The target was a bacterial BFN domain-containing protein.

Target sequence: MIEMQVMGIAIDTKSGSPIVVLNDIEKRRALPIWIGQAEASAIIRQLENIKTPRPMTHDLICNLLDLSSFIVEKIEINDYNDTTYYATIFVKGKSGEKYEIDSRPSDAITIALKNKSPIFVTPNVVLDGTISTDEERDEQESEEFKKFVNDIKPSDFKNLLENFEKPEGFNEENS

Starting minibinder sequence: GKRYNKYIKIDDDGSLLYIKEDDDGMPLLYYADATVKQIKKKIERLEELIEEGDFSDSTYEFLENVLEVLKEKLKKRQ

All structures and binding effects described here were computed, and none was measured.

With Leu29 to Met, in the binder's third strand, the predicted affinity for the target stayed where it was. Leucine had lain against target Ile11 and formed a backbone hydrogen bond with Ile9. In a shifted binding pose, methionine instead met target Met7, Gly8, Ala10 and Val21. One hydrophobic side chain apparently compensated for the other, and the starting design remained the template, the best design so far.

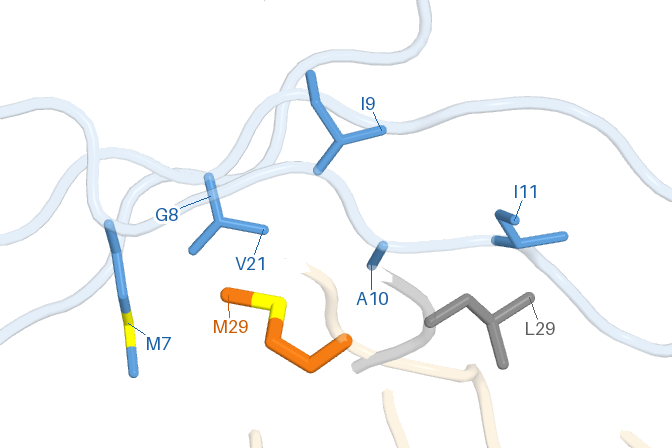
Leu29 to Met is shown with target Met7 through Ile11 and Val21, the old side chain in gray, the new in orange and target residues in blue. Here and below, any dashes link polar atoms that lie close in one sampled model; the text goes by what most predictions agree on, which may be fewer bonds.

Relative to the template, Asn5 to Ile with Tyr7 to Leu seemed, in the prediction, to disfavor complex formation. These binder loop residues had contributed little, with Tyr7 only grazing target Phe145. In the repositioned binder, Ile5 reached target Trp34, Leu7 reached Ala30 and Val66 reached Ile11, while binder Ile8 left target Pro32. The added hydrophobic contacts did not explain the decline, and the pair was discarded.

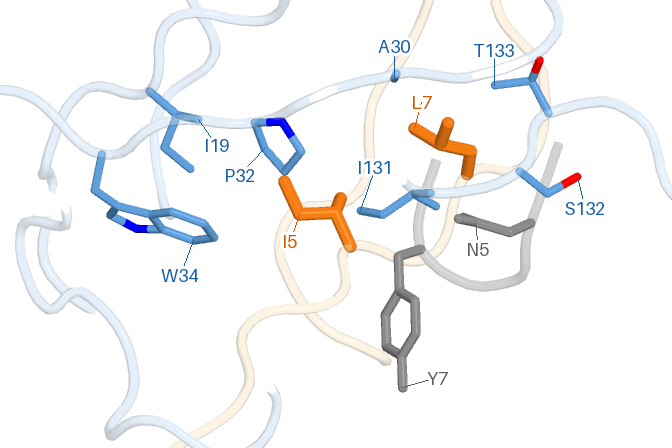
Asn5 to Ile and Tyr7 to Leu are shown near target Ala30, Pro32, Trp34 and Ile131.

As a result of Asp24 to Asn and Leu63 to Ala, much of the predicted affinity was lost. Asp24, in a binder loop, had formed a salt bridge with target Lys14, and Leu63, in the second helix, had rested against target Ile11. The candidate could not be placed reliably on the target. Removing the charge, shortening the hydrophobic side chain or both could have been responsible.

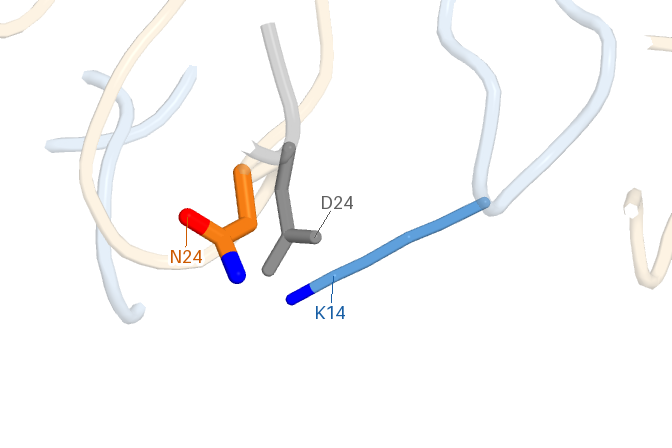
Asp24 to Asn is overlaid on the template complex beside target Lys14.

For the Phe55 to Asp candidate, the interface was predicted to bind far worse. The aromatic ring, on the loop ahead of the binder's second helix, had covered target Ser15 and Gly16, and no dependable binding arrangement emerged without it. Such small residues leave backbone exposed for a flat ring to lie against, a role that a short, charged aspartate probably could not fill.

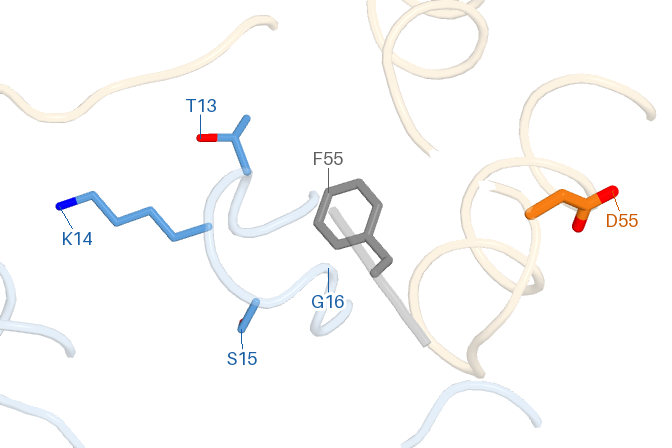
Phe55 to Asp is overlaid on the template complex beside target Thr13 through Gly16.

With Lys6 to Arg, the modelled binder appeared to bind the target just as before. Neither side chain at this loop position made a lasting contact, and the positive charge was conserved. The binder did resettle, with Asp23 forming a salt bridge to target Lys14, Leu28 a backbone hydrogen bond to Ile11, and Leu29 touching Ala10. These gains brought no net advantage, and the template was retained.

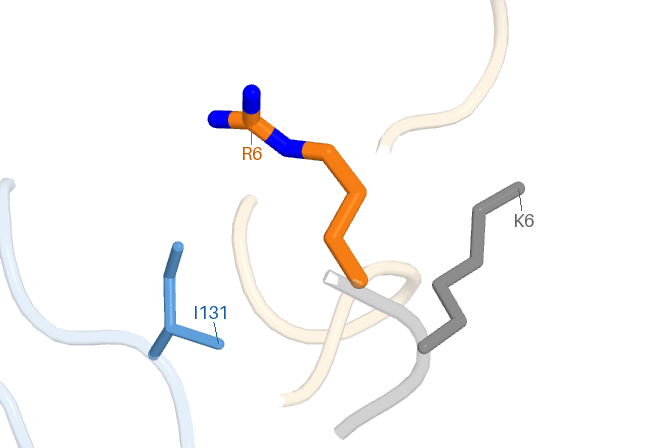
Lys6 to Arg is shown near target Ile131.

Judged against the template, Leu28 to Ile with Leu49 to Asp conferred greatly diminished predicted binding. Binder Leu28 had lain along target Gly8, Ile9 and Ala10, while Leu49, in the first helix, had touched target Thr13. No credible placement was found for the candidate. Exchanging a helical leucine for a charged residue was chemically the harsher substitution, but this candidate could not separate the two effects.

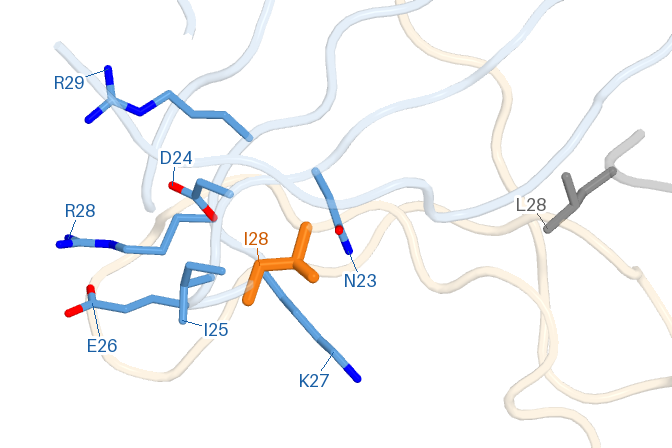
Leu28 to Ile is overlaid on the template complex, with target Asn23 through Arg29 drawn.

With Asn5 to Met and Ile8 to Val, the computed affinity was essentially unchanged. As the binder moved, Met5 found target Phe164, where asparagine had had no stable partner. In the first strand, Ile8 had contacted target Pro32, whereas the smaller valine only brushed Ile131. A gain may have offset a loss, or both contacts may have mattered little. Neither substitution was kept.

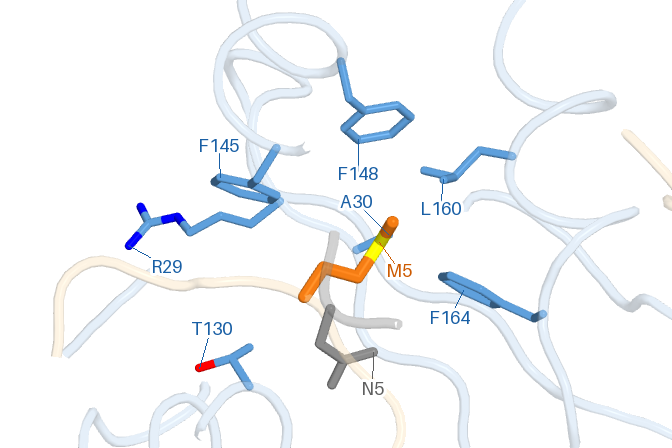
Asn5 to Met is shown with target residues including Phe145, Phe148, Leu160 and Phe164.

Relative to the template, Asn5 to Lys with Val66 to Pro was predicted to disfavor complex formation. Lys5 only skimmed target Ile131, and Pro66 stayed as marginally in touch with target Ile44 as valine had been. In the altered arrangement, binder Ile8 traded target Pro32 for Ile131, Tyr7 met Glu135, and Leu49 met Ile11. Proline cannot donate the backbone hydrogen bond that a helix needs, so it may have disturbed the second helix, although its effect was not isolated.

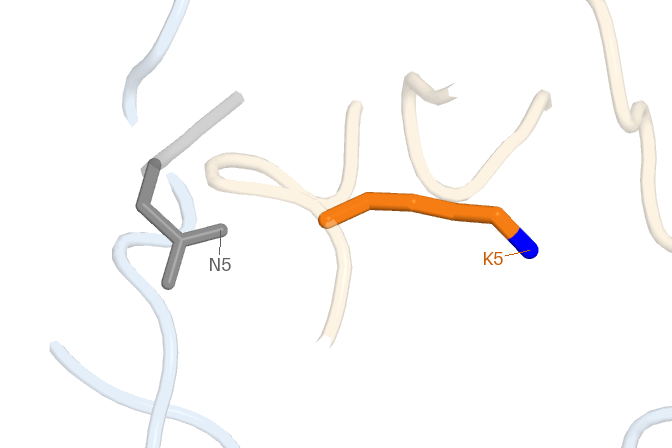
Asn5 to Lys is shown with no target residue close enough to be drawn.

As a result of Val69 to Ile, predicted affinity was neither gained nor lost. From the binder's second helix, valine had contacted target Ile44, Glu48 and Ile50. Isoleucine, with some movement of the binder, kept the hydrophobic partners but not Glu48. This patch seemed to accept either branched side chain without rewarding the extra carbon, so valine stayed.

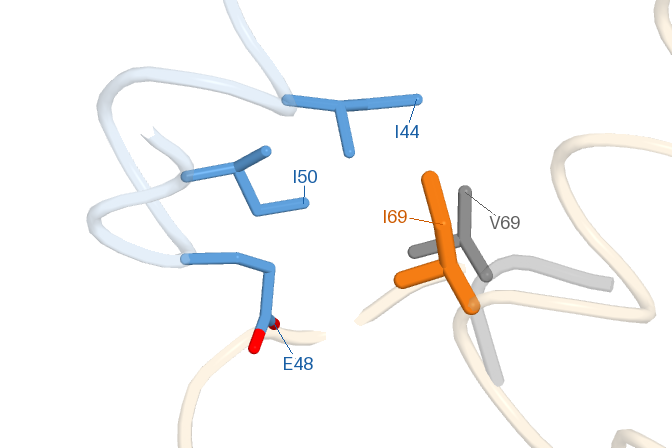
Val69 to Ile is shown against target Ile44, Glu48 and Ile50.

For the candidate combining Ile10 to Glu and Pro27 to Ala, the interface was predicted to bind better. Binder position 10, in the first strand, made no persistent target contact in either form. Pro27, in the third strand, had only grazed target Ala10 and Ile11, whereas Ala27 formed a backbone hydrogen bond with Ile11. The binder also shifted so that Gly25 hydrogen-bonded to target Thr13 and Ala32 met Leu47, while Ile8 left Pro32 and Phe62 left Ile11.

Alanine supplies the backbone NH that proline lacks, which plausibly extended the pairing between binder and target strands. A contribution from Glu10 could not be excluded, however. Both substitutions were carried forward in the new template.

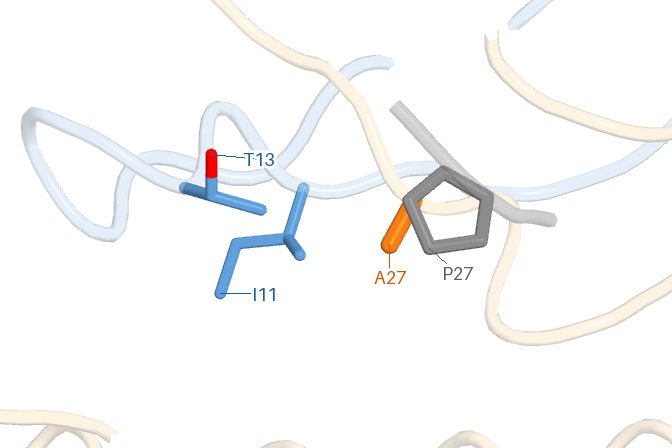
Pro27 to Ala is shown beside target Ile11 and Thr13.

With Leu29 to Glu and Thr59 to Met, the binder was expected to bind much less avidly. Glu29 lost leucine's backbone bond to target Ile9 and its packing against Ile11, retaining only a faint touch on Ile9 and Ala10. Met59, in the second helix, lay against target Gly16 and Gln37 but lacked threonine's hydrogen bond to Gln37. In the displaced binder, Ser58 bonded to Gln37 and Phe62 regained Ile11, to no avail. Since methionine had been tolerated at position 29, a charge on this hydrophobic surface was a reasonable suspect, though Met59 could have shared the cost.

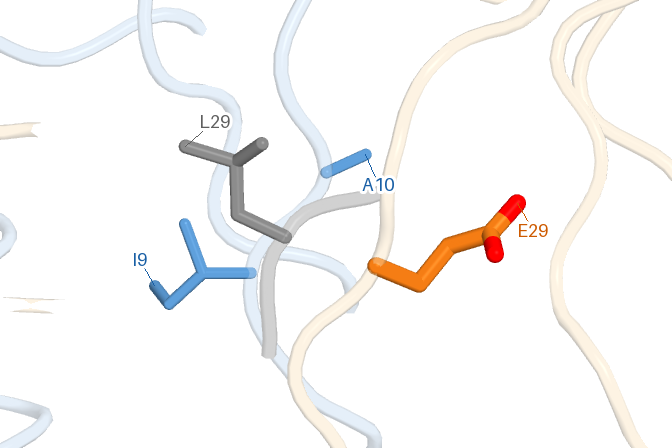
Leu29 to Glu is shown beside target Ile9 and Ala10.

Judged against the template, Lys73 to Tyr conferred sharply diminished binding in the model. Lysine, late in the second helix, had formed a salt bridge with target Glu48, and tyrosine preserved the contact but not the charge pairing. The binder moved, and Gly25 lost its hydrogen bond to target Thr13. New contacts from binder Ile8, Tyr18 and Lys20 to target Met7, Ala10 and Asp12, respectively, did not compensate. The result suggested that Glu48 needed a positive partner here.

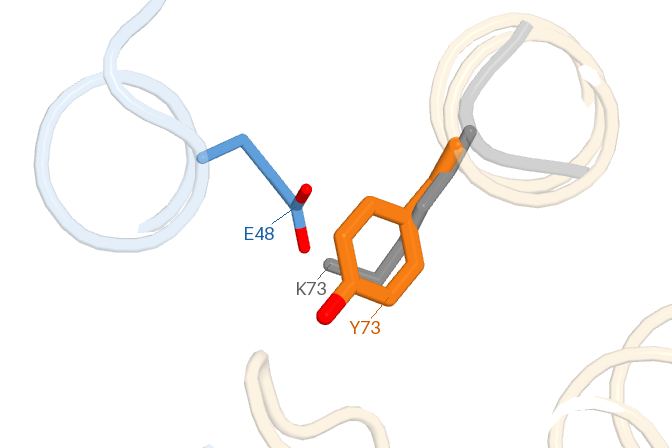
Lys73 to Tyr is shown beside target Glu48.

With Tyr30 to Lys, the predicted affinity held roughly steady. This third-strand tyrosine had paired its backbone with target Ile9, contacted Ile9, Ile44, Leu47 and Glu48, and hydrogen-bonded to Glu48. Lysine merely brushed Met7, Gly8 and Glu48. The rearranged binder also lost the Gly25 bond to target Thr13 and the Ala32 contact with Leu47, while Tyr4 gained Met7 and Ala30, and Ile8 regained Pro32. The contacts did not readily explain why so large a loss was tolerated, and tyrosine was retained.

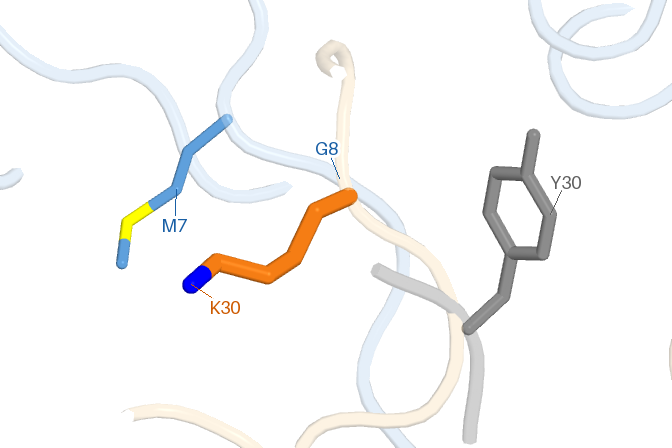
Tyr30 to Lys is shown near target Met7 and Gly8.

Relative to the template, Ala32 to His was computed to favor complex formation. At this loop position just beyond the third strand, both residues formed a backbone hydrogen bond with target Met7 and touched Leu47. A shift of the binder also brought Met26 against target Ala10. The larger ring may have covered Leu47 more fully, although the unchanged partners left the cause uncertain. This candidate became the template.

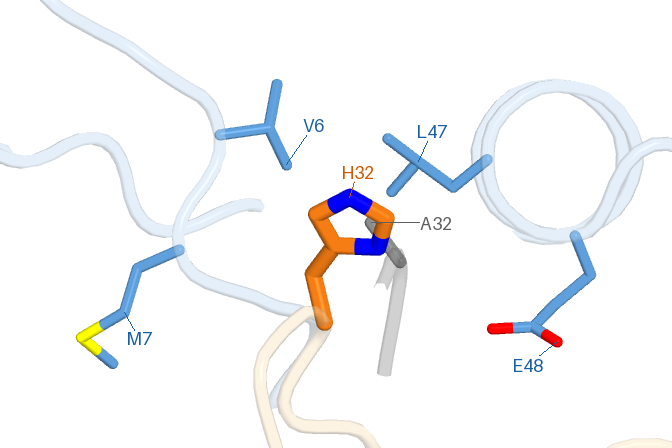
Ala32 to His is shown among target Val6, Met7, Leu47 and Glu48.

As a result of Met26 to Glu and Leu63 to Glu, a large part of the predicted affinity was lost. Binder Met26 had lain against target Ala10 and Ile19, whereas Glu26 bonded through the backbone to Thr13. Glu63 abandoned target Ile11 and hardly reached Gly16 and Gln37. The strand pairing appeared to slip, with the backbone bonds to Thr13 and Ile11 passing from binder Gly25 and Ala27 to Glu26 and Leu28. Both substitutions had put a charge in place of a hydrophobic contact.

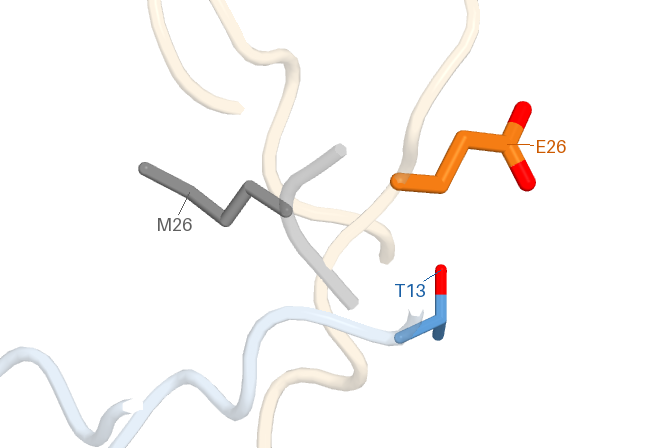
Met26 to Glu is shown beside target Thr13.

For the candidate carrying Leu63 to Glu alone, the modelled interface bound far worse. Glutamate found no stable partner where leucine had met target Ile11. As the binder shifted, Leu29 also left target Ala10, and Phe55 left Thr13 and Gly16. This substitution was thus sufficient for a large decline. Together with the earlier alanine candidate, it suggested that position 63 needed a sizeable hydrophobic side chain to seat the helix and support its neighbors.

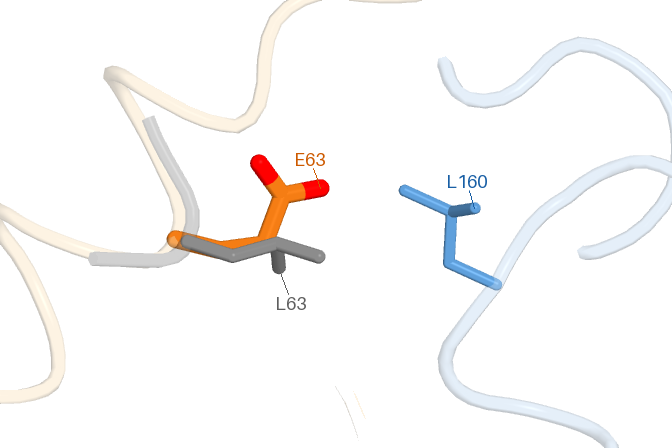
Leu63 to Glu is shown with target Leu160.

With Gly25 to Asn and Leu28 to Ile, the binder was expected to bind about as before. In an adjusted pose, Asn25 kept the backbone pairing with target Thr13, lost glycine's additional bond to it and touched Lys14. Ile28 only skimmed target Met7, Ile9 and Ala10, where leucine had sat against Met7, Gly8 and Ala10. The pair was not kept, but its tolerance hinted that Leu49 to Asp had driven the earlier loss involving Ile28, albeit on a different template.

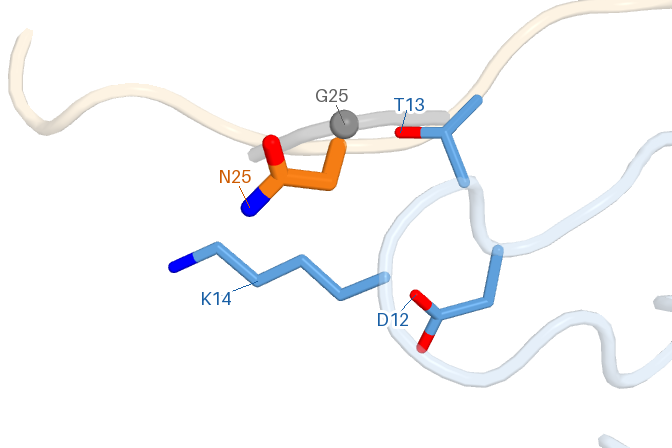
Gly25 to Asn is shown beside target Asp12, Thr13 and Lys14.

Judged against the template, Leu17 to Lys conferred no appreciable change in predicted binding. Neither residue at this position in the binder's second strand engaged the target consistently, although the binder shifted. The charge was probably tolerated because it lay outside the interface, and the template stood.

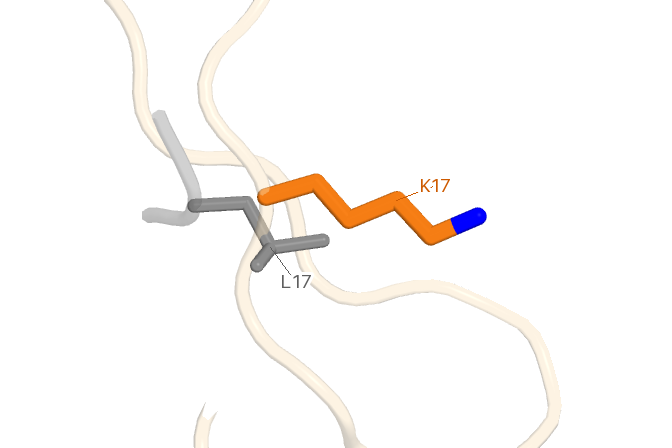
Leu17 to Lys is shown with no target residue close enough to be drawn.

The best design overall carried Ile10 to Glu, Pro27 to Ala and Ala32 to His. It was predicted to bind far better than the starting design, through a confidently modelled interface.

Final sequence: GKRYNKYIKEDDDGSLLYIKEDDDGMALLYYHDATVKQIKKKIERLEELIEEGDFSDSTYEFLENVLEVLKEKLKKRQ

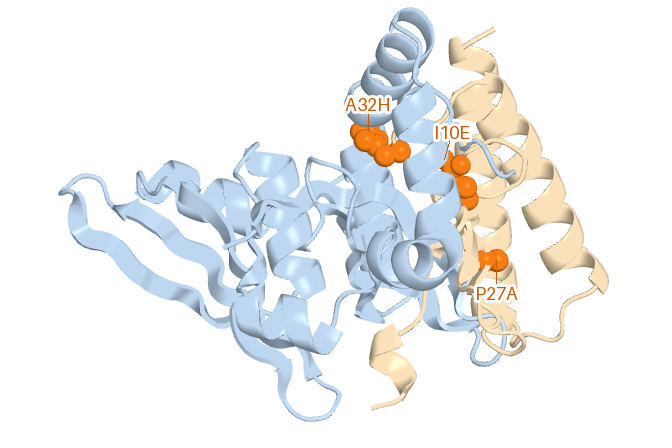
The final complex is shown with the target in pale blue, the binder in pale orange and the side chains that differ from the start as orange spheres.

Taken together, the predictions favored a binder that paired a strand with the target from Met7 to Thr13, using the backbone at binder positions 25, 27, 29, 30 and 32. They favored a hydrophobic residue at 29, histidine over alanine at 32 and, as part of a paired substitution, alanine over proline at 27. Beside this strand, they favored an aromatic ring at 55 over target Gly16, leucine at 63 against Ile11, valine or isoleucine at 69 against Ile44 and Ile50, and a positive charge at 73 opposite Glu48. Binder Phe62 also lay against target Pro18, Gln37 and Ala40, but was never varied.

The clearest things to avoid were acidic residues at binder positions 55 and 63 and loss of the charge at 73. Acidic residues at 26, 29 and 49, and proline at 66, were suspect only from paired substitutions. Additional contacts from the binder's amino-terminal loop brought no predicted benefit in the candidates examined.